Side-chain replacements in a minibinder for a tetratricopeptide repeat protein

The binder covers a largely helical surface of a tetratricopeptide repeat protein from Planctomycetota, where aromatic side chains lie among polar and charged ones. The binder itself has 67 residues, forming an N-terminal loop and three helices.

Target sequence: MKTETKNRFLNSITLPNYEFIITAPEFKKEGEEFTIWFFEGILEKNPNYVDCLLYLGNAYTTHGMYEKGLSVDQKLSRLRPNDPLVHYNLACSYALLKNIDAAFEVLEKAIALGYKDIYHLERDKDLAYLREDVRYQKLIEKIKKR

Starting binder: KILDFDPISLFGEFARIAYDFKKDPEMLAELKELLKEAKDKFKNPLLKKMIKAAIEIVEDKEKEKKQ

Folding the sequences together gives this model.
Amino acid sequence: MKTETKNRFLNSITLPNYEFIITAPEFKKEGEEFTIWFFEGILEKNPNYVDCLLYLGNAYTTHGMYEKGLSVDQKLSRLRPNDPLVHYNLACSYALLKNIDAAFEVLEKAIALGYKDIYHLERDKDLAYLREDVRYQKLIEKIKKR
Amino acid sequence: KILDFDPISLFGEFARIAYDFKKDPEMLAELKELLKEAKDKFKNPLLKKMIKAAIEIVEDKEKEKKQ
């Protein structure tokens, strides 16, 4: 069903260079604006819908709206305080806003709650501002000792 | 964070959201109303085709519920 639905959609936009057209920068930008508008609309009537908050927080961050992304991640941390991934995403939002101390504090919390994907952590561009701080290597060593 | 935007991923999100709400007819109706509003707000022809397809997905889930 999902594969058939995707094929039906792709066929409805039957252009010779469809992949080039749908990856065009102007289409990506308006698609992201629609995505944000749409998830904001859902949240207006369902303010604690965790999956929608996750989508919107990621969309805000991808679109460069880091303060709005942080606000969503802070709300998620209150709704799901024991979820290590929520605290990982909150650390990303703090790091993107160059709040390095808060980013490490929350990232430590994610690790204490069970976050262990070092491969993703080391490659996540959202955490780039943390990598020059001496606390970064200490954090990596802490995960590896588990 | 991970969210790679592309039209196939966006389409997958619509399908996932419609699936999540398939047991909630009020939410399916709200989802459809938002998508109908989007047709007036967004002018890009490819995006409008995606919105039309998303409306069809929601309508399909509504029909499954009535059967």
């Amino acid at each position: 069903m999902k594969t058939e639905t995707k094929n039906r959609f792709l066929n409805s936009i039957t252009l010779p260079n469809y992949e080039f057209i749908i990856t065009a920068p102007e289409f990506k930008k308006e698609g992201e604006e629609f995505t944000i508008w749409f998830f904001e609309g859902i949240l207006e009537k369902n303010p604690n819908y965790v999956d929608c908050l996750l989508y919107l927080g990621n969309a805000y961050t991808t679109h460069g709206m880091y303060e709005k992304g942080l606000s969503v991640d802070q709300k998620l941390s209150r709704l799901r305080p024991n979820d290590p991934l929520v605290h990982y995403n909150l650390a990303c939002s703090y790091a993107l806003l160059k709040n390095i101390d808060a980013a490490f504090e929350v990232l430590e919390k994610a690790i204490a709650l069970g976050y262990k994907d070092i491969y993703h952590l080391e490659r996540d561009k959202d955490l780039a501002y943390l990598r020059e701080d001496v606390r970064y290597q200490k954090l990596i060593e802490k995960i590896k000792k588990r | 964070k991970i969210l790679d935007f592309d039209p196939i991923s966006l389409f997958g999100e619509f399908a996932r959201i419609a699936y999540d709400f398939k047991k909630d007819p009020e939410m399916l109706a709200e989802l459809k109303e938002l998508l109908k509003e989007a047709k007036d707000k967004f002018k890009n022809p490819l995006l409008k085709k995606m919105i039309k397809a998303a409306i069809e997905i929601v309508e399909d889930k509504e029909k499954e519920k009535k059967q």

All structures and outcomes here come from a predictive model, so real binding may differ. Each trial alters the parent, meaning the best design so far. Residues belong to the binder unless marked as the target's.

1. What does K49→E do in helix 3? Result: Computed binding goes up, and the replacement is carried forward. Neither side chain holds a steady contact with the target. Elsewhere, F5 gains the target's A59 and P7 its G31, while F14 loses its F34. Any benefit of the charge reversal appears indirect.

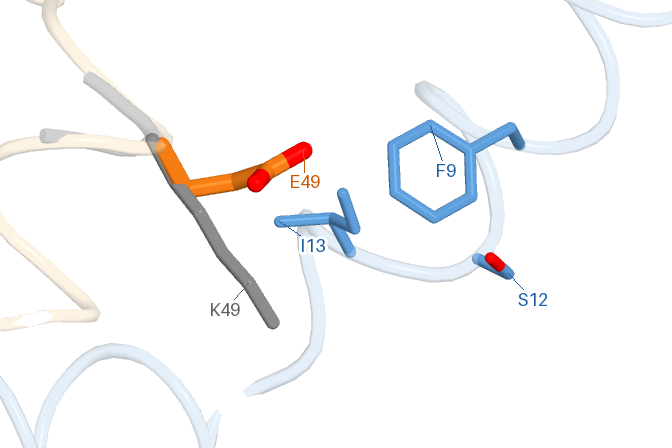
K49→E with target F9, S12 and I13; close-ups show old side chains in gray, new ones in orange and target residues in blue. These views use one predicted model apiece and draw its polar contacts as dashes; the description keeps to bonds found in a majority of the models.

2. How does L31→F fare in helix 2? Result: Computed binding goes down. Leucine rests against the target's F38 and I42, whereas phenylalanine keeps only F38. The flat ring probably fits this spot less well than a branched side chain.

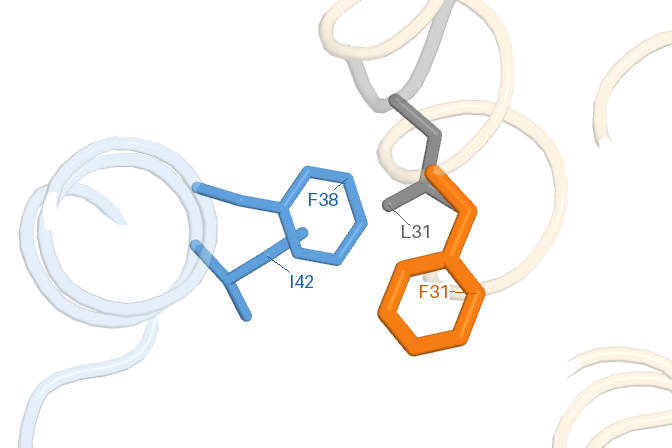
L31→F with target F38 and I42.

3. What follows from L47→S in helix 3? Result: Computed binding goes down sharply. Leucine sits against the target's F27, E30 and F34, but with serine the model cannot place the binder reliably. A small polar side chain likely leaves this mostly hydrophobic patch unfilled.

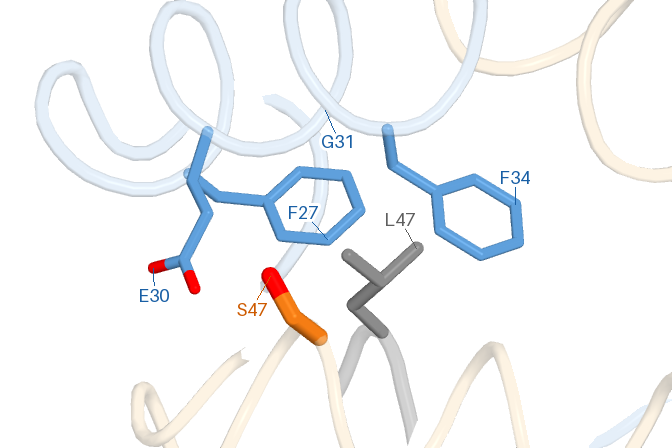
L47→S with target F27, E30, G31 and F34.

4. What about K1→S + I2→S + L10→T, in the opening loop and helix 1? Result: Computed binding stays about level, and the parent is kept. Position 1 gives up a salt bridge to the target's D73 and several hydrogen bonds, and position 2 leaves the target's L85, Y88, N89 and Y115. T10 only grazes the target's T35. The binder shifts, and new contacts from L3 and F5 may compensate.

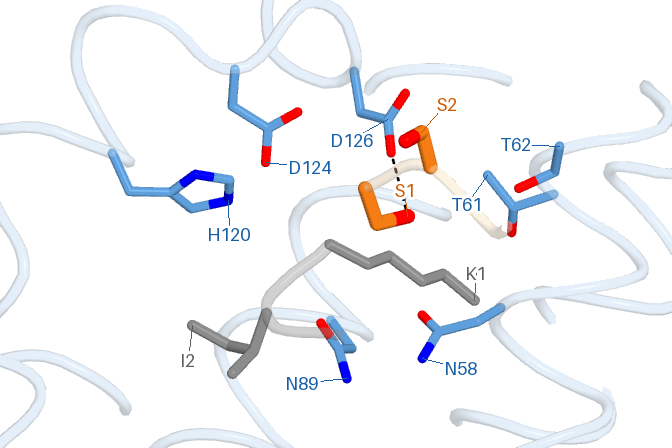
K1→S + I2→S with target N58, T61, T62, N89, H120, D124 and D126.

5. What happens with E13→I + F14→I + E30→D, across helices 1 and 2? Result: Computed binding goes up, and all three enter the parent. I13 meets the target's F39 and Y55, where glutamate had no lasting contact. I14 touches the target's F34 as well as F38, and D30 preserves the salt bridge to its K45. Better hydrophobic coverage is a plausible cause, though no replacement is tested alone.

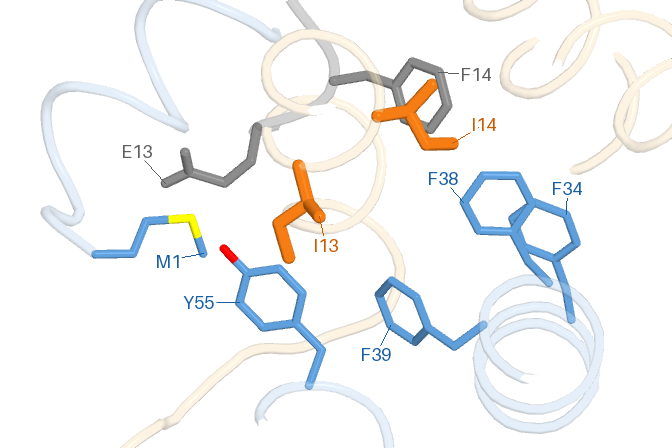
E13→I + F14→I with target M1, F34, F38, F39 and Y55.

6. Where does I14→P + E37→I + I51→V, one in each helix, lead? Result: It sends computed binding far down. Positions 14 and 51 both lose the target's F34, while position 37 stays against its W37. Proline may also distort helix 1, since it lacks the backbone NH needed for helical hydrogen bonding. The individual effects cannot be separated.

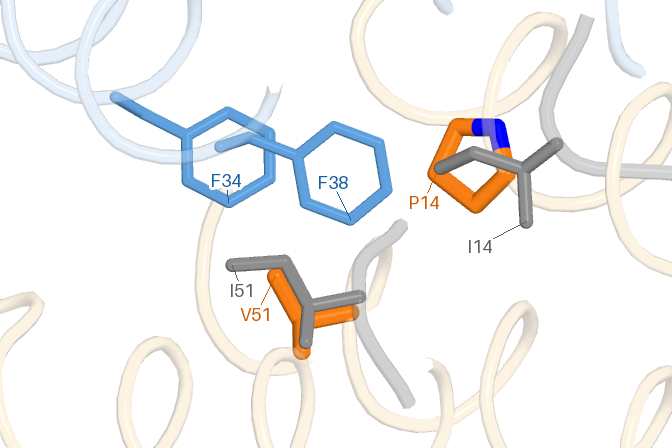
I14→P + I51→V with target F34 and F38.

7. How does the binder respond to L10→T + A15→N + M27→K, in helices 1 and 2? Result: Computed binding goes up, and this becomes the parent. T10 retains the target's F34 and T35, adds F39 and forms a hydrogen bond to T35. N15 and K27 hardly reach the target, while D6 gains a salt bridge to its K6. Threonine's mix of methyl and hydroxyl may suit the site, but it makes no such bond in the shifted pose of trial 4, and credit belongs to the set.

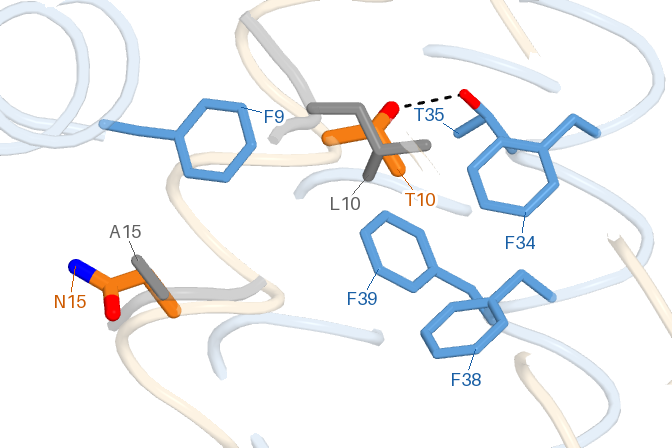
L10→T + A15→N with target F9, F34, T35, F38 and F39.

8. What comes of G12→S + F21→L in helix 1, plus F42→M in the loop after helix 2? Result: Computed binding goes down. Position 12 remains marginal, but position 21 loses the target's N46 and Y49, and position 42 loses its E33 and W37. D20's hydrogen bond to the target's Y49 also disappears. The two rings probably cover surface that their replacements cannot.

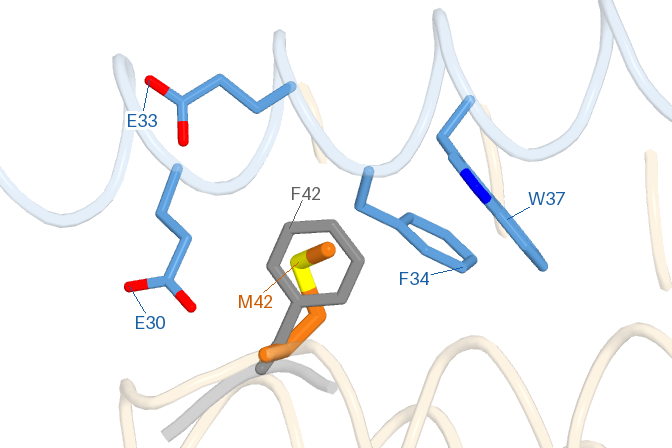
F42→M with target E30, E33, F34 and W37.

9. Does L3→I matter in the opening loop? Result: Computed binding is essentially unchanged, so leucine stays. Isoleucine keeps the target's L54 and Y55 and adds N58. Either branched hydrophobic shape seems to serve.

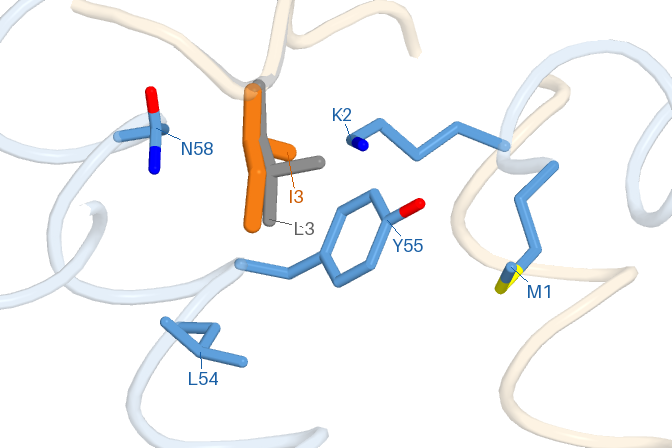
L3→I with target M1, K2, L54, Y55 and N58.

10. What is the effect of R16→K + A38→G + K61→L, spread over the three helices? Result: Computed binding holds steady, and the parent remains. Lysine maintains arginine's salt bridge to the target's D51. Glycine loosens contact with the target's F34 and W37 at no evident net cost, and position 61 has no stable contact either way.

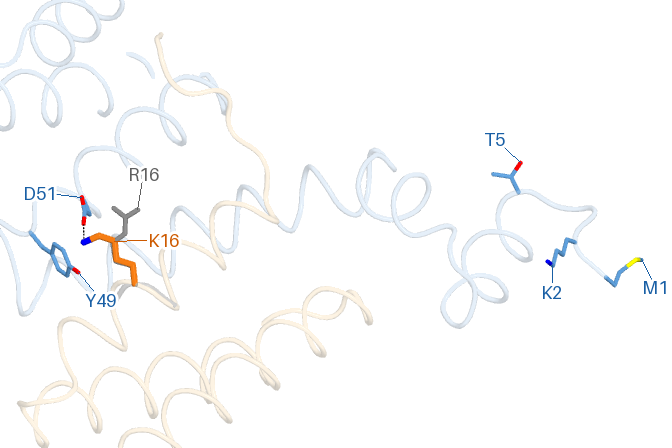
R16→K with target M1, K2, T5, Y49 and D51.

11. What does I13→E + I14→F in helix 1 do, together with N44→G in the loop before helix 3? Result: Down goes computed binding. E13 makes a hydrogen bond to the target's Y55 but loses its M1 and F39. F14 loses the target's F34, and G44 loses its F27 while keeping a backbone bond to E30. This reversal of two replacements from trial 5 supports the isoleucines, although the glycine could contribute to the drop.

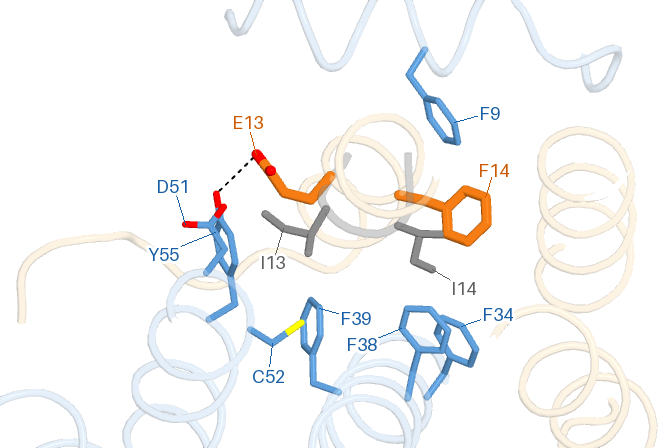
I13→E + I14→F with target F9, F34, F38, F39, D51, C52 and Y55.

12. And R16→K on its own? Result: Computed binding barely moves, and arginine is retained. Both side chains form a salt bridge with the target's D51, suggesting that the two positive groups are interchangeable here.

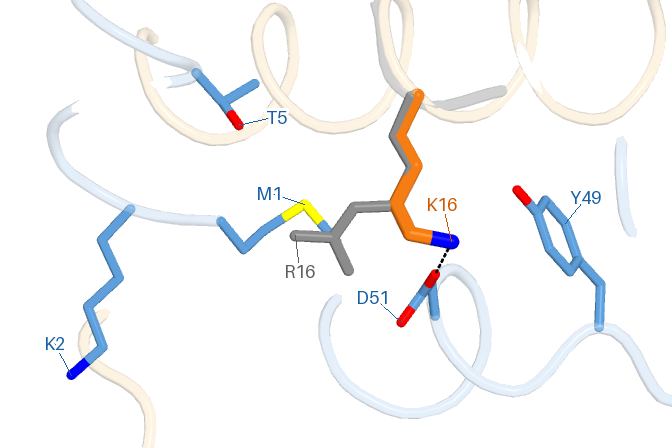
R16→K with target M1, K2, T5, Y49 and D51.

13. How does F5→W + I14→V + D30→F, in the opening loop and first two helices, turn out? Result: Computed binding is about the same, so none is adopted. W5 trades the target's A59 and T62 for Y55, and V14 loses its F34. F30 gives up the salt bridge but lies against the target's I42 and K45. Gains and losses may cancel.

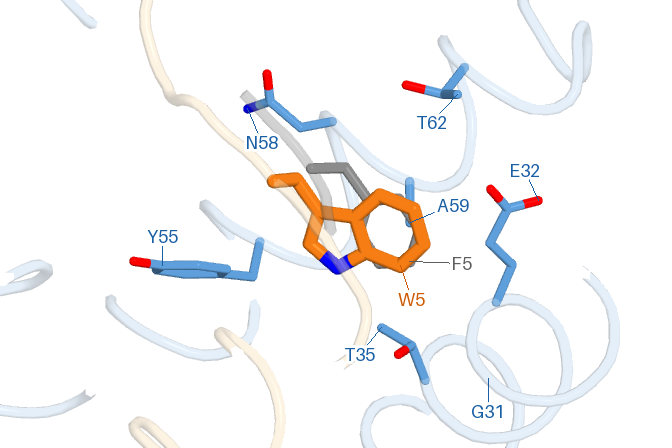
F5→W with target G31, E32, T35, Y55, N58, A59 and T62.

14. What does I8→K change in helix 1? Result: Computed binding shows no clear change, and the parent stands. Isoleucine touches the target's K6, L10, I22 and F27, whereas lysine keeps only I22. D6 also loses its salt bridge. The contacts do not explain why this costs so little.

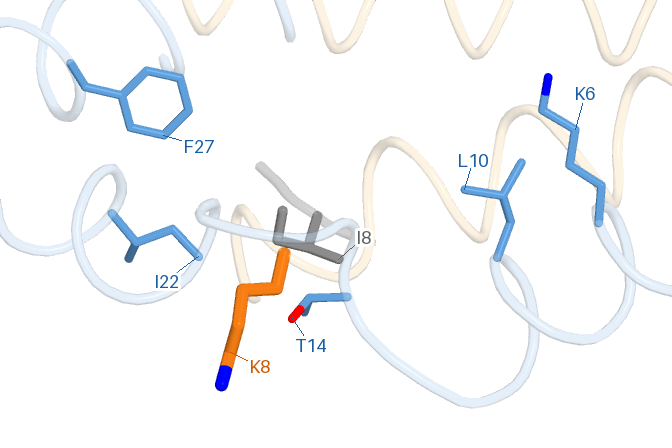
I8→K with target K6, L10, T14, I22 and F27.

15. What happens with F11→Y + I14→Q in helix 1, plus F42→W in the loop after helix 2? Result: Computed binding goes down. The binder shifts, and position 11 moves from the target's F9 and F34 to its L15 and Y18. Q14 also loses the target's F34, while W42 keeps phenylalanine's partners. Polar groups at 11 and 14 may suit this aromatic surface poorly, but neither is isolated.

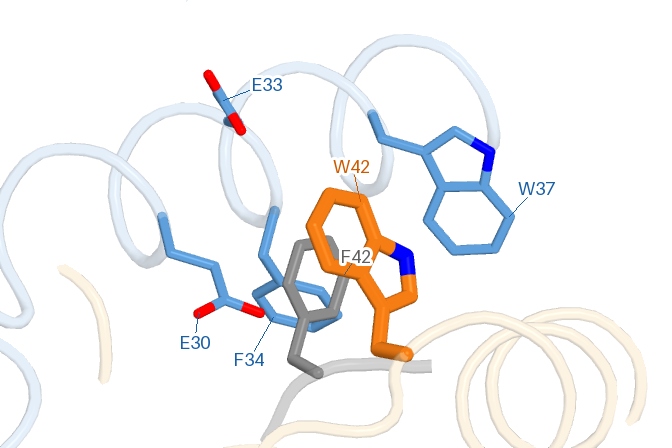
F42→W with target E30, E33, F34 and W37.

16. What about K1→H + L3→M + L34→M, in the opening loop and helix 2? Result: Computed binding stays roughly where it is, and the parent is kept. Histidine swaps the salt bridge to the target's D73 for a hydrogen bond and retains much of the surrounding network. M3 only brushes the target, and M34 loses its W37 but keeps F38, G41 and I42. Enough of the fit apparently survives.

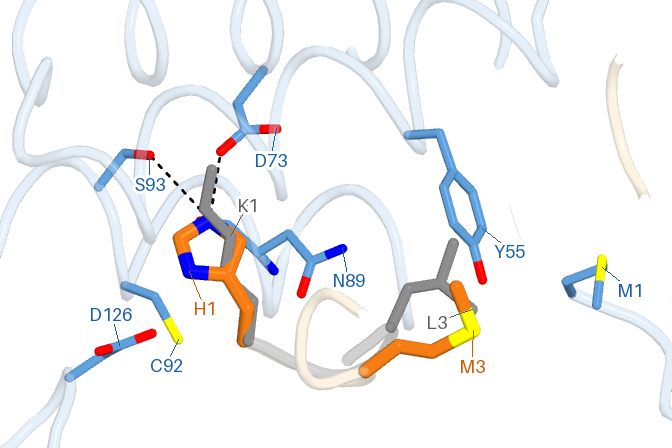
K1→H + L3→M with target M1, Y55, D73, N89, C92, S93 and D126.

The best design overall comes from trial 7 and carries L10→T + E13→I + F14→I + A15→N + M27→K + E30→D + K49→E. Its computed binding is far above that of the starting binder, and the model is confident about its interface.

Final binder: KILDFDPISTFGIINRIAYDFKKDPEKLADLKELLKEAKDKFKNPLLKEMIKAAIEIVEDKEKEKKQ

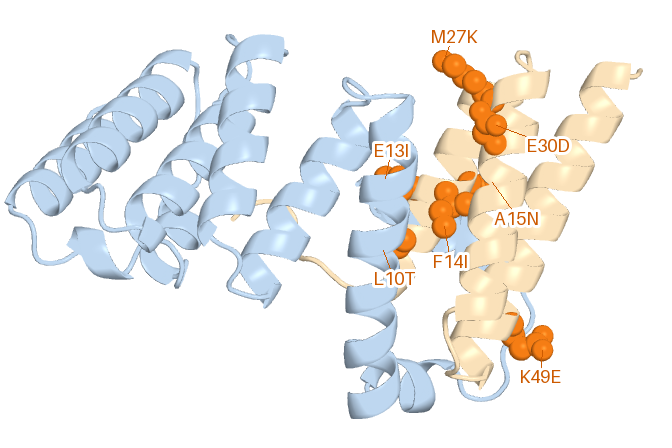
The final complex, with the target in pale blue, the binder in pale orange and side chains that differ from the start as orange spheres.

What does this target want from a binder? The predictions favor hydrophobic cover over the target's F27, F34, F38 and F39. The clearest single-position evidence supports leucine at binder positions 47 and 31. Grouped trials favor isoleucine at 13, 14 and 51, threonine at 10, and phenylalanine at 11, 21 and 42. Among charged positions, glutamate beats lysine at 49, and either arginine or lysine at 16 pairs with the target's D51. Positions 1, 2, 3, 5 and 8 appear more tolerant, despite their contacts.

The predictions argue against serine at 47 and phenylalanine at 31. Less directly, they discourage proline or glutamine at 14, glutamate at 13, and removing the rings at 21 and 42 together.